# Minibinder mutations against a rubrerythrin diiron-binding domain

The binder covered a largely helical surface near the C-terminal end of a rubrerythrin diiron-binding domain-containing protein from a Cloacimonadota bacterium. This part of the target mixes acidic and basic side chains with aromatic and other nonpolar ones.

Target sequence: MSKISPAVVEAIKIAIQMEKDGRRFYEECVKKTENQLGKKMFESLARDEIGHLHTFQKMFDTLIGTEQWKELAQGSPNVGKVPIFEGRTNKKVEVNQSDIDALRIGMESERKGIELYKKAAGEVKDPMAKKIFTKIIEEEEYHYDLLKAQFDYLTKSGFWFDVAEFRMDAKY

Starting binder, 78 residues: SEEEKEEAQEYLRKLARRIIRFVRERAPSASSEEEIFRAMRESPAYSVFKAFVKIFARKLGPEVVEEVVREFLEELLR

Here is the predicted structure of the unmutated complex.
Amino acid sequence: MSKISPAVVEAIKIAIQMEKDGRRFYEECVKKTENQLGKKMFESLARDEIGHLHTFQKMFDTLIGTEQWKELAQGSPNVGKVPIFEGRTNKKVEVNQSDIDALRIGMESERKGIELYKKAAGEVKDPMAKKIFTKIIEEEEYHYDLLKAQFDYLTKSGFWFDVAEFRMDAKY
Amino acid sequence: SEEEKEEAQEYLRKLARRIIRFVRERAPSASSEEEIFRAMRESPAYSVFKAFVKIFARKLGPEVVEEVVREFLEELLR
């Protein structure tokens, strides 16, 4: 029997929206980045956001299988009234955004997501939900490390490095 | 898996070779460890190397990266 509170359900809805926005941001970066290695990196990050989205959707679908959560499941998350997400959820596509700016924005977005998910994980009491948040936090920390490594490499050398070349069975 | 460990090590070795090449080109007369490490820290590939040592140690176990790091340091300081 699930012990997930309404607060946890709302956090999952917010997380779903954040992952949708993150996916869209990286997909736009793929379009705007001319360098093929940069495209590969942003494609990999977008793909990982899809995986996170599916994970949160599965958690949410499990919750809406009970009568007490049906009303909560029918509403959209109140994203427009959560100011910390305005840059991600209402962001206009930047036509002239540079590669360095894209990496910096990505780093800041990952950092903000990590902070939000850590707060949610600290408030959740359900062990399974806490485990899922913890796993996704670790993956977001991996994203931050990749973005920072690429940012440092690009700013020091003027060239992209292929950080997406490695493949693992786990999402890293 | 053992295949993943080998791929991770080869990726780190690729980065290590770039760092060593950079150090040899930037500071060809460096003779002290501090001079060599200073040049290493300026290498763009070093930032990526550090990130993936951390990532691979967490996912595949520290022994996978310890071997490559040892090899790297031996060659760097040779």

All structures and binding outcomes here were predicted by computer, and none was measured. Each mutant was compared with the parent, meaning the best design up to that point. Mutations always refer to the binder.

## 1. Arginine in place of Lys54

Arginine at this helix 3 position left predicted binding about the same, and the parent was kept. The swap preserved the positive charge. The model could not place either the starting binder or the mutant reliably on the target, so there were no contacts to compare.

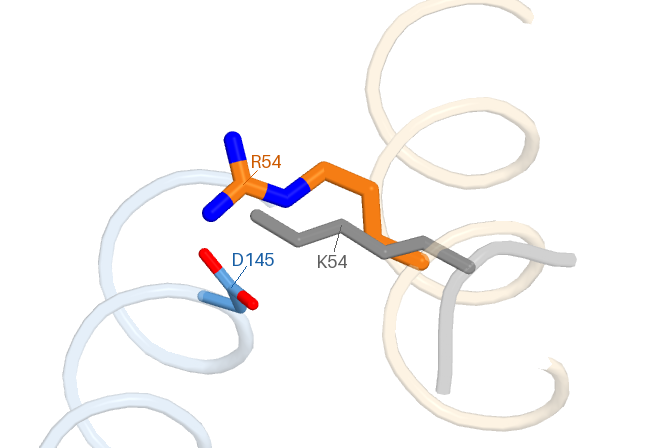
Arginine in place of Lys54 near target Asp145, with the old side chain gray, the new one orange and target residues blue. Dashes in these pictures mark polar contacts in a single prediction; a bond that most other predictions lack is treated as absent in the text.

## 2. Histidine in place of Arg18

Histidine here in helix 1 gave a poorer predicted binder and was dropped. It is shorter than arginine and usually uncharged, but with both poses uncertain, the loss could not be traced to a contact.

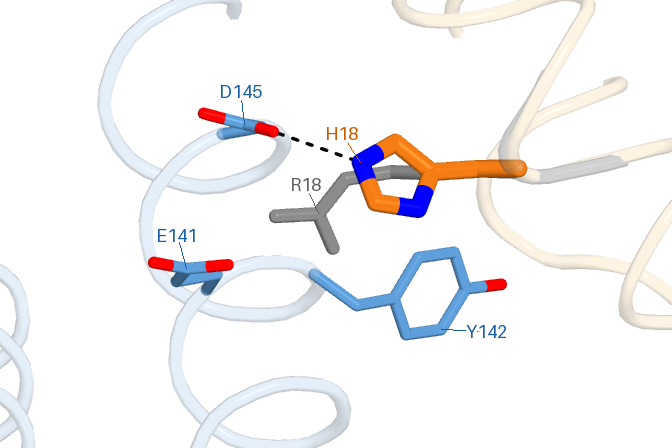
Histidine in place of Arg18, with the old binder overlaid on the new pose, near target Glu141, Tyr142 and Asp145.

## 3. Tyrosine in place of Ser47

This helix 3 mutation was computed to be unfavorable, so serine stayed. Tyrosine retained a hydroxyl while adding a bulky ring. Neither design docked convincingly enough to show whether crowding was the cause.

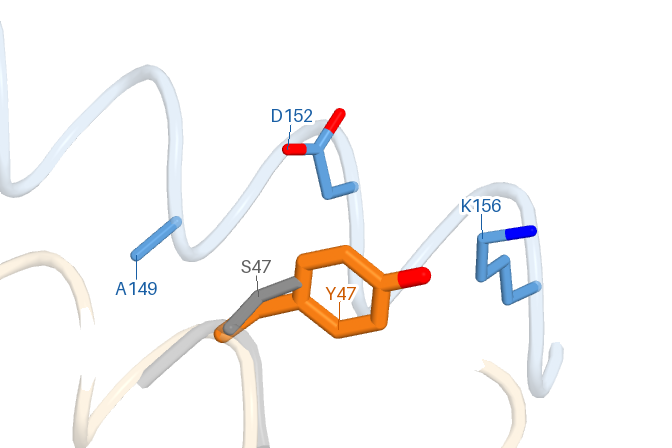
Tyrosine in place of Ser47 near target Ala149, Asp152 and Lys156.

## 4. Serine in place of Pro44

With serine in this loop, the mutant was less likely to bind, by the model, and was set aside. Replacing proline tends to loosen a backbone, which may have mattered, although no dependable pose supported that explanation.

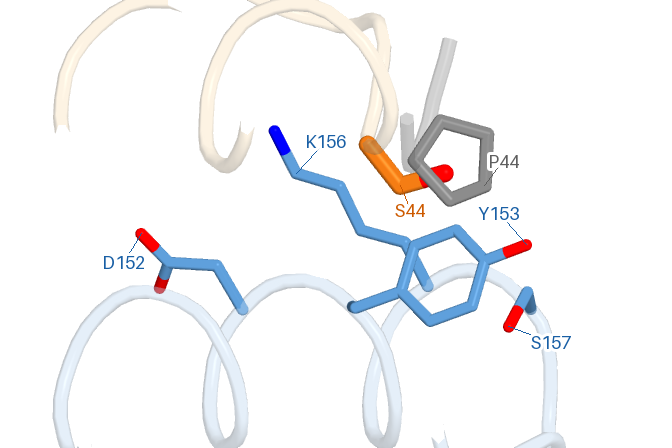
Serine in place of Pro44 near target Asp152, Tyr153, Lys156 and Ser157.

## 5. Asparagine in place of Glu7

Asparagine at this helix 1 site was computed to be roughly neutral and was not adopted. Removing the negative charge left the binder's placement unresolved.

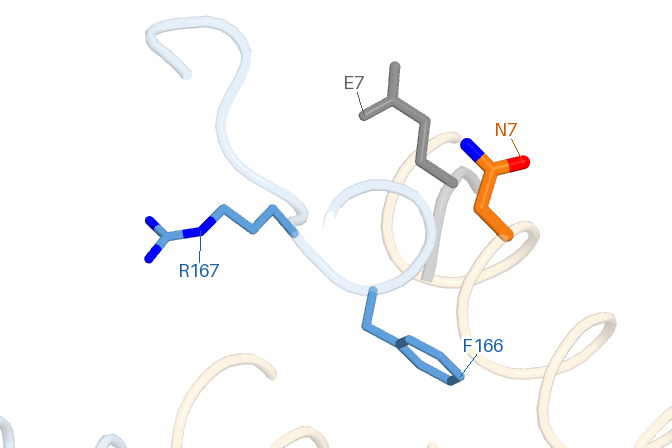
Asparagine in place of Glu7 near target Phe166 and Arg167.

## 6. Tryptophan in place of Val48

Tryptophan made little difference to predicted binding, and valine remained in helix 3. The much larger nonpolar side chain did not settle the binder into a trustworthy pose.

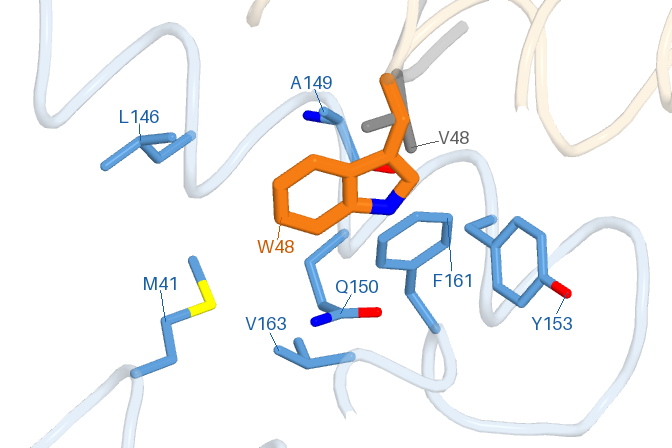
Tryptophan in place of Val48 near target residues including Leu146, Ala149, Tyr153 and Phe161.

## 7. Serine in place of Phe52

The serine mutant was a poorer predicted binder and was discarded. Helix 3 lost a large hydrophobic ring, a plausible cost, though both poses were too uncertain to identify a lost contact.

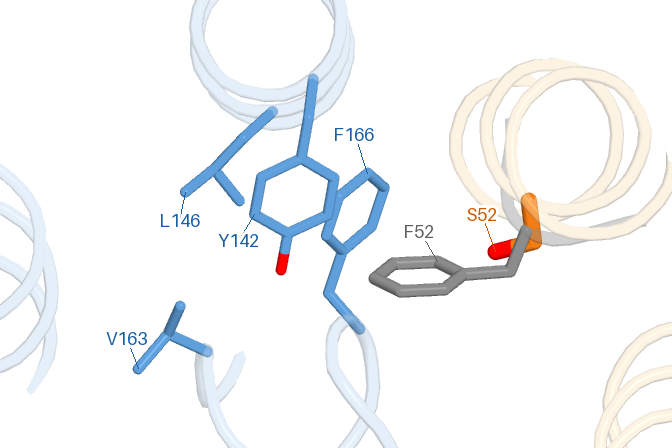
Serine in place of Phe52 near target Tyr142, Leu146, Val163 and Phe166.

## 8. Tyrosine in place of Lys59

Tyrosine at this helix 3 position was computed to be unfavorable, and lysine was retained. A flexible, positive side chain became a neutral aromatic one, but no reliable contacts explained the result.

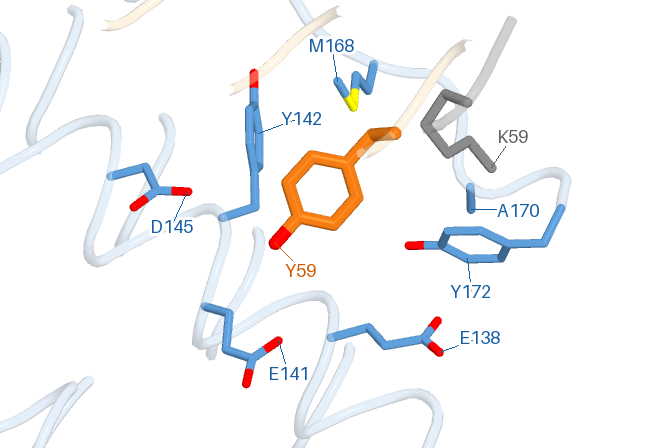
Tyrosine in place of Lys59 near target residues including Glu138, Tyr142 and Met168.

## 9. Arginine in place of Ile55

The arginine mutant was more likely to bind, by the model, and became the parent. Whereas the isoleucine design had no settled position, this one docked with Arg55, in helix 3, lying against target Tyr142 and Met168. Arginine's long side chain can rest along such residues while leaving its charged tip exposed, which may have suited this acidic region better than isoleucine did.

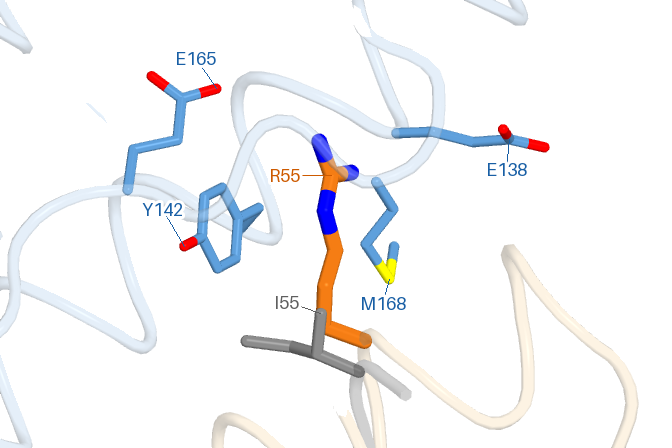
Arginine in place of Ile55 near target Glu138, Tyr142, Glu165 and Met168.

## 10. Threonine in place of Pro44

Threonine in the loop produced a far poorer predicted binder and was rejected. In the parent, Pro44 nestled against target Tyr153, Lys156 and Ser157, while the mutant could no longer be placed reliably. Since serine had also fared worse, proline's ring probably supplied a fit or a backbone restraint that small hydroxyl-bearing residues could not.

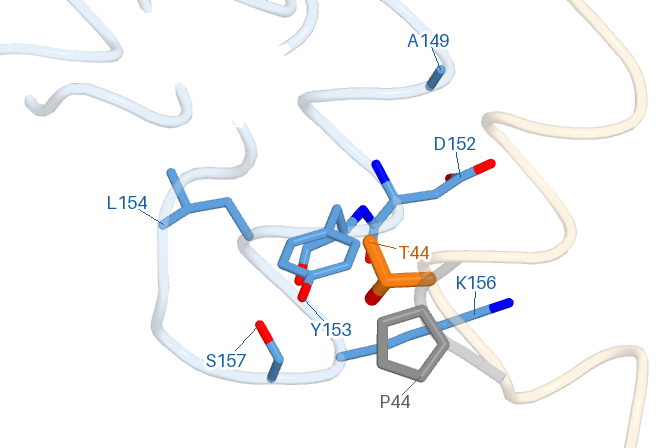
Threonine in place of Pro44, overlaid on the parent's pose, near target residues including Tyr153, Lys156 and Ser157.

## 11. Arginine in place of Glu7

This mutation was computed to be favorable and was carried forward alongside Arg55. Glu7 had only grazed target Phe166. Arg7 lay against that residue and formed a hydrogen bond to the backbone of target Arg167. Elsewhere in helix 1, binder Arg18 gained a hydrogen bond to target Tyr153.

Arginine's greater reach probably helped. Removing the negative charge with asparagine had done little, although that comparison involved a parent without a defined pose.

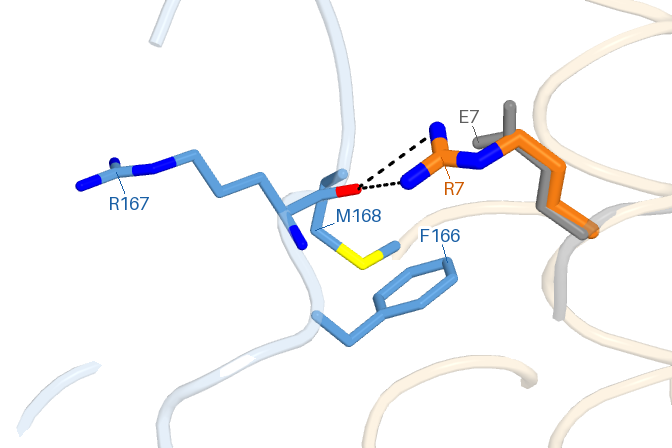
Arginine in place of Glu7 near target Phe166, Arg167 and Met168.

## 12. Tyrosine in place of Arg41

The tyrosine mutant was about as likely to bind as the parent, by the model, so arginine stayed in helix 2. Both residues hydrogen-bonded to target Lys156 through their own backbone, which likely explained why the side chain mattered so little.

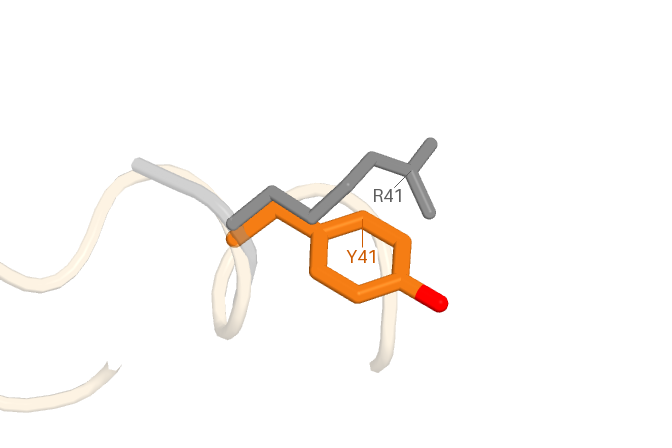
Tyrosine in place of Arg41, with no target residue close enough to be drawn.

## 13. Tyrosine in place of Phe56

Tyrosine here in helix 3 gave a far better predicted binder, which became the parent and retained Arg7 and Arg55. Phe56 had rested against target Phe166 and Met168. Tyr56 kept the Met168 contact and formed a hydrogen bond to the backbone of Phe166. The added hydroxyl presumably found a polar partner without sacrificing the ring's nonpolar surface.

Neighboring contacts shifted too. Binder Tyr11 gained a hydrogen bond to target Glu165 and a contact with Met168. Binder Arg7 moved from Phe166 to Met168, while binder Lys59 lost touch with Met168. The benefit may have come from this whole rearrangement as well as from the hydroxyl's own bond.

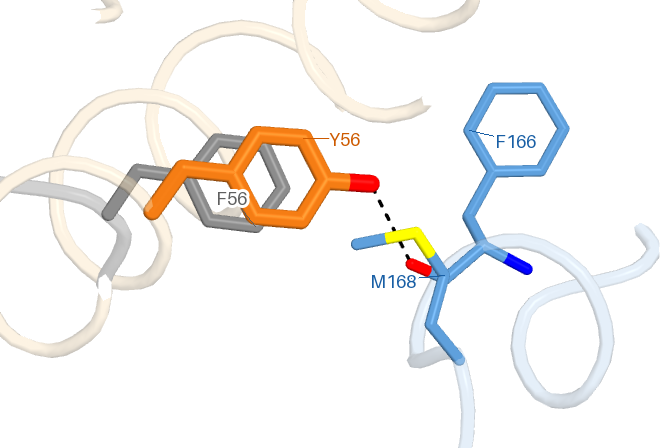
Tyrosine in place of Phe56 near target Phe166 and Met168.

## 14. Aspartate in place of Phe52

Aspartate was computed to be strongly unfavorable and was not kept. The parent's Phe52 sat against target Leu146, Phe166 and Arg167, but the mutant had no credible docked position. A short, charged side chain was probably a poor match for this mostly hydrophobic patch, even with an arginine nearby.

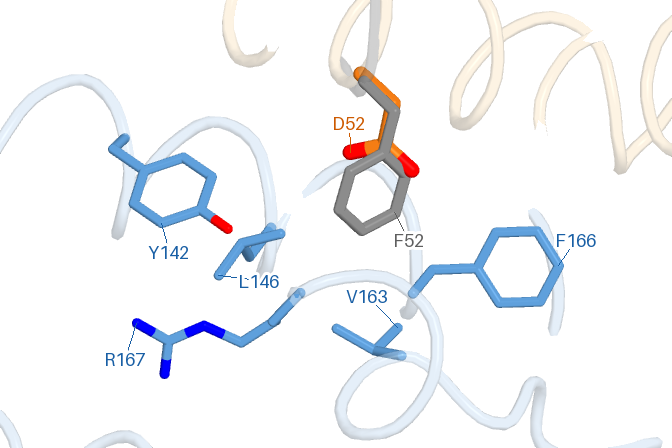
Aspartate in place of Phe52, overlaid on the parent's pose, near target residues including Leu146, Phe166 and Arg167.

## 15. Methionine in place of Arg7

Methionine left predicted binding essentially unchanged, and the parent was retained. Both side chains leaned on target Met168. In this parent, position 7 apparently contributed through a long, flexible side chain and did not need a positive charge.

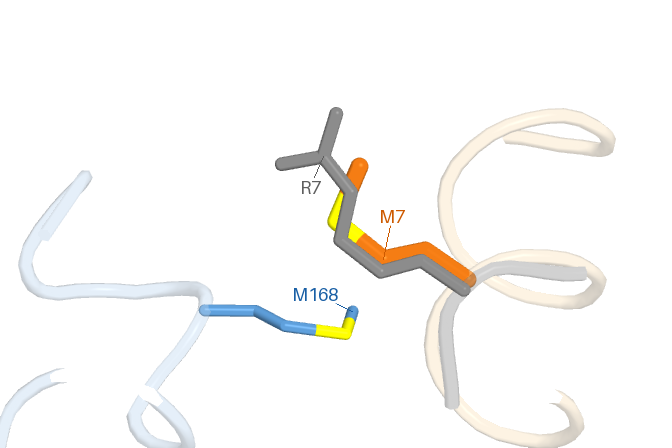
Methionine in place of Arg7 near target Met168.

## 16. Valine in place of Phe52

With valine, the design was much less likely to bind, by the model, so phenylalanine stayed. Val52 still touched target Phe166 but no longer reached Leu146 or Arg167. Binder Tyr11 also lost its hydrogen bond to target Glu165 and its contacts with Phe166 and Met168. A new salt bridge from binder Lys14 to Glu165 and a contact between binder Ala51 and Phe166 did not compensate.

Serine, aspartate and valine all fared worse here, suggesting that the site needed the size of the ring as well as its hydrophobicity.

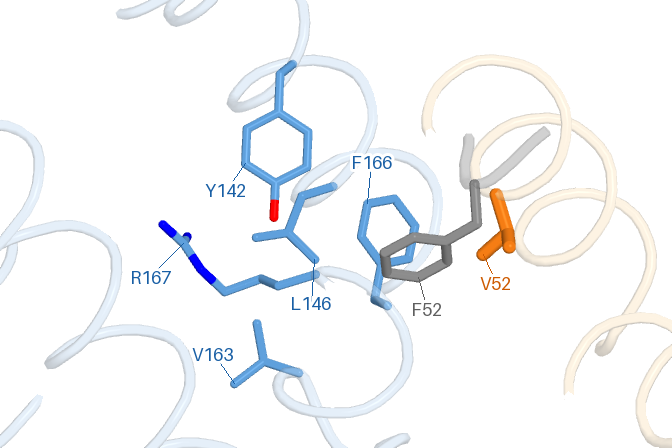
Valine in place of Phe52 near target residues including Leu146, Phe166 and Arg167.

## The resulting design

The best design was mutant 13, with arginine in place of Glu7, arginine in place of Ile55 and tyrosine in place of Phe56. It was a far better predicted binder than the starting design, and its interface was modelled with confidence.

Final sequence: SEEEKERAQEYLRKLARRIIRFVRERAPSASSEEEIFRAMRESPAYSVFKAFVKRYARKLGPEVVEEVVREFLEELLR

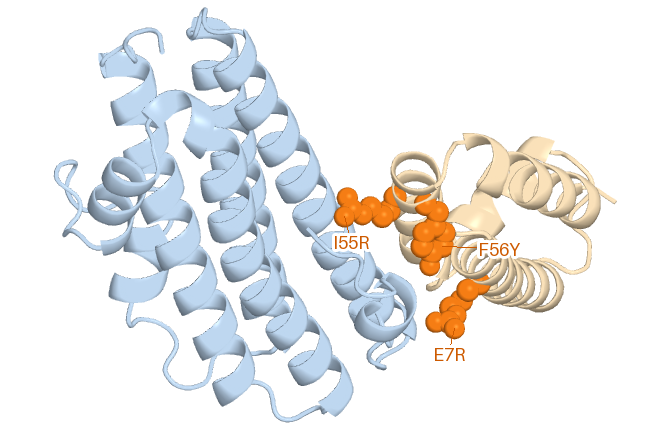
The whole final complex, with the target pale blue, the binder pale orange and the side chains that differ from the start as orange spheres.

## What the predictions favored at this surface

The predictions favored aromatic side chains around target Leu146, Phe166 and Met168. Binder position 52 did best with phenylalanine, and position 56 with a tyrosine that could bond to the target's backbone. Position 7 accepted a long side chain, either arginine or methionine, against Met168. Binder Tyr11 and Leu15 added to the coverage of Phe166, although neither was mutated.

Along the target's acidic stretch, the model favored arginine at binder position 55, which in the final complex lay against Tyr142 and formed a salt bridge with Glu139. Binder Lys54 and Arg58 paired with target Asp145 and Glu138, respectively.

Around target Tyr153, the predictions favored keeping binder Pro44 and Val48 as nonpolar contacts and Arg18 as a hydrogen-bonding partner, with the small Ser47 bonding to target Asp152. Evidence for the last three was weaker, because they were varied only before a reliable pose emerged.

The clearest changes to avoid, by the model, were smaller or charged residues at position 52 and serine or threonine in place of Pro44.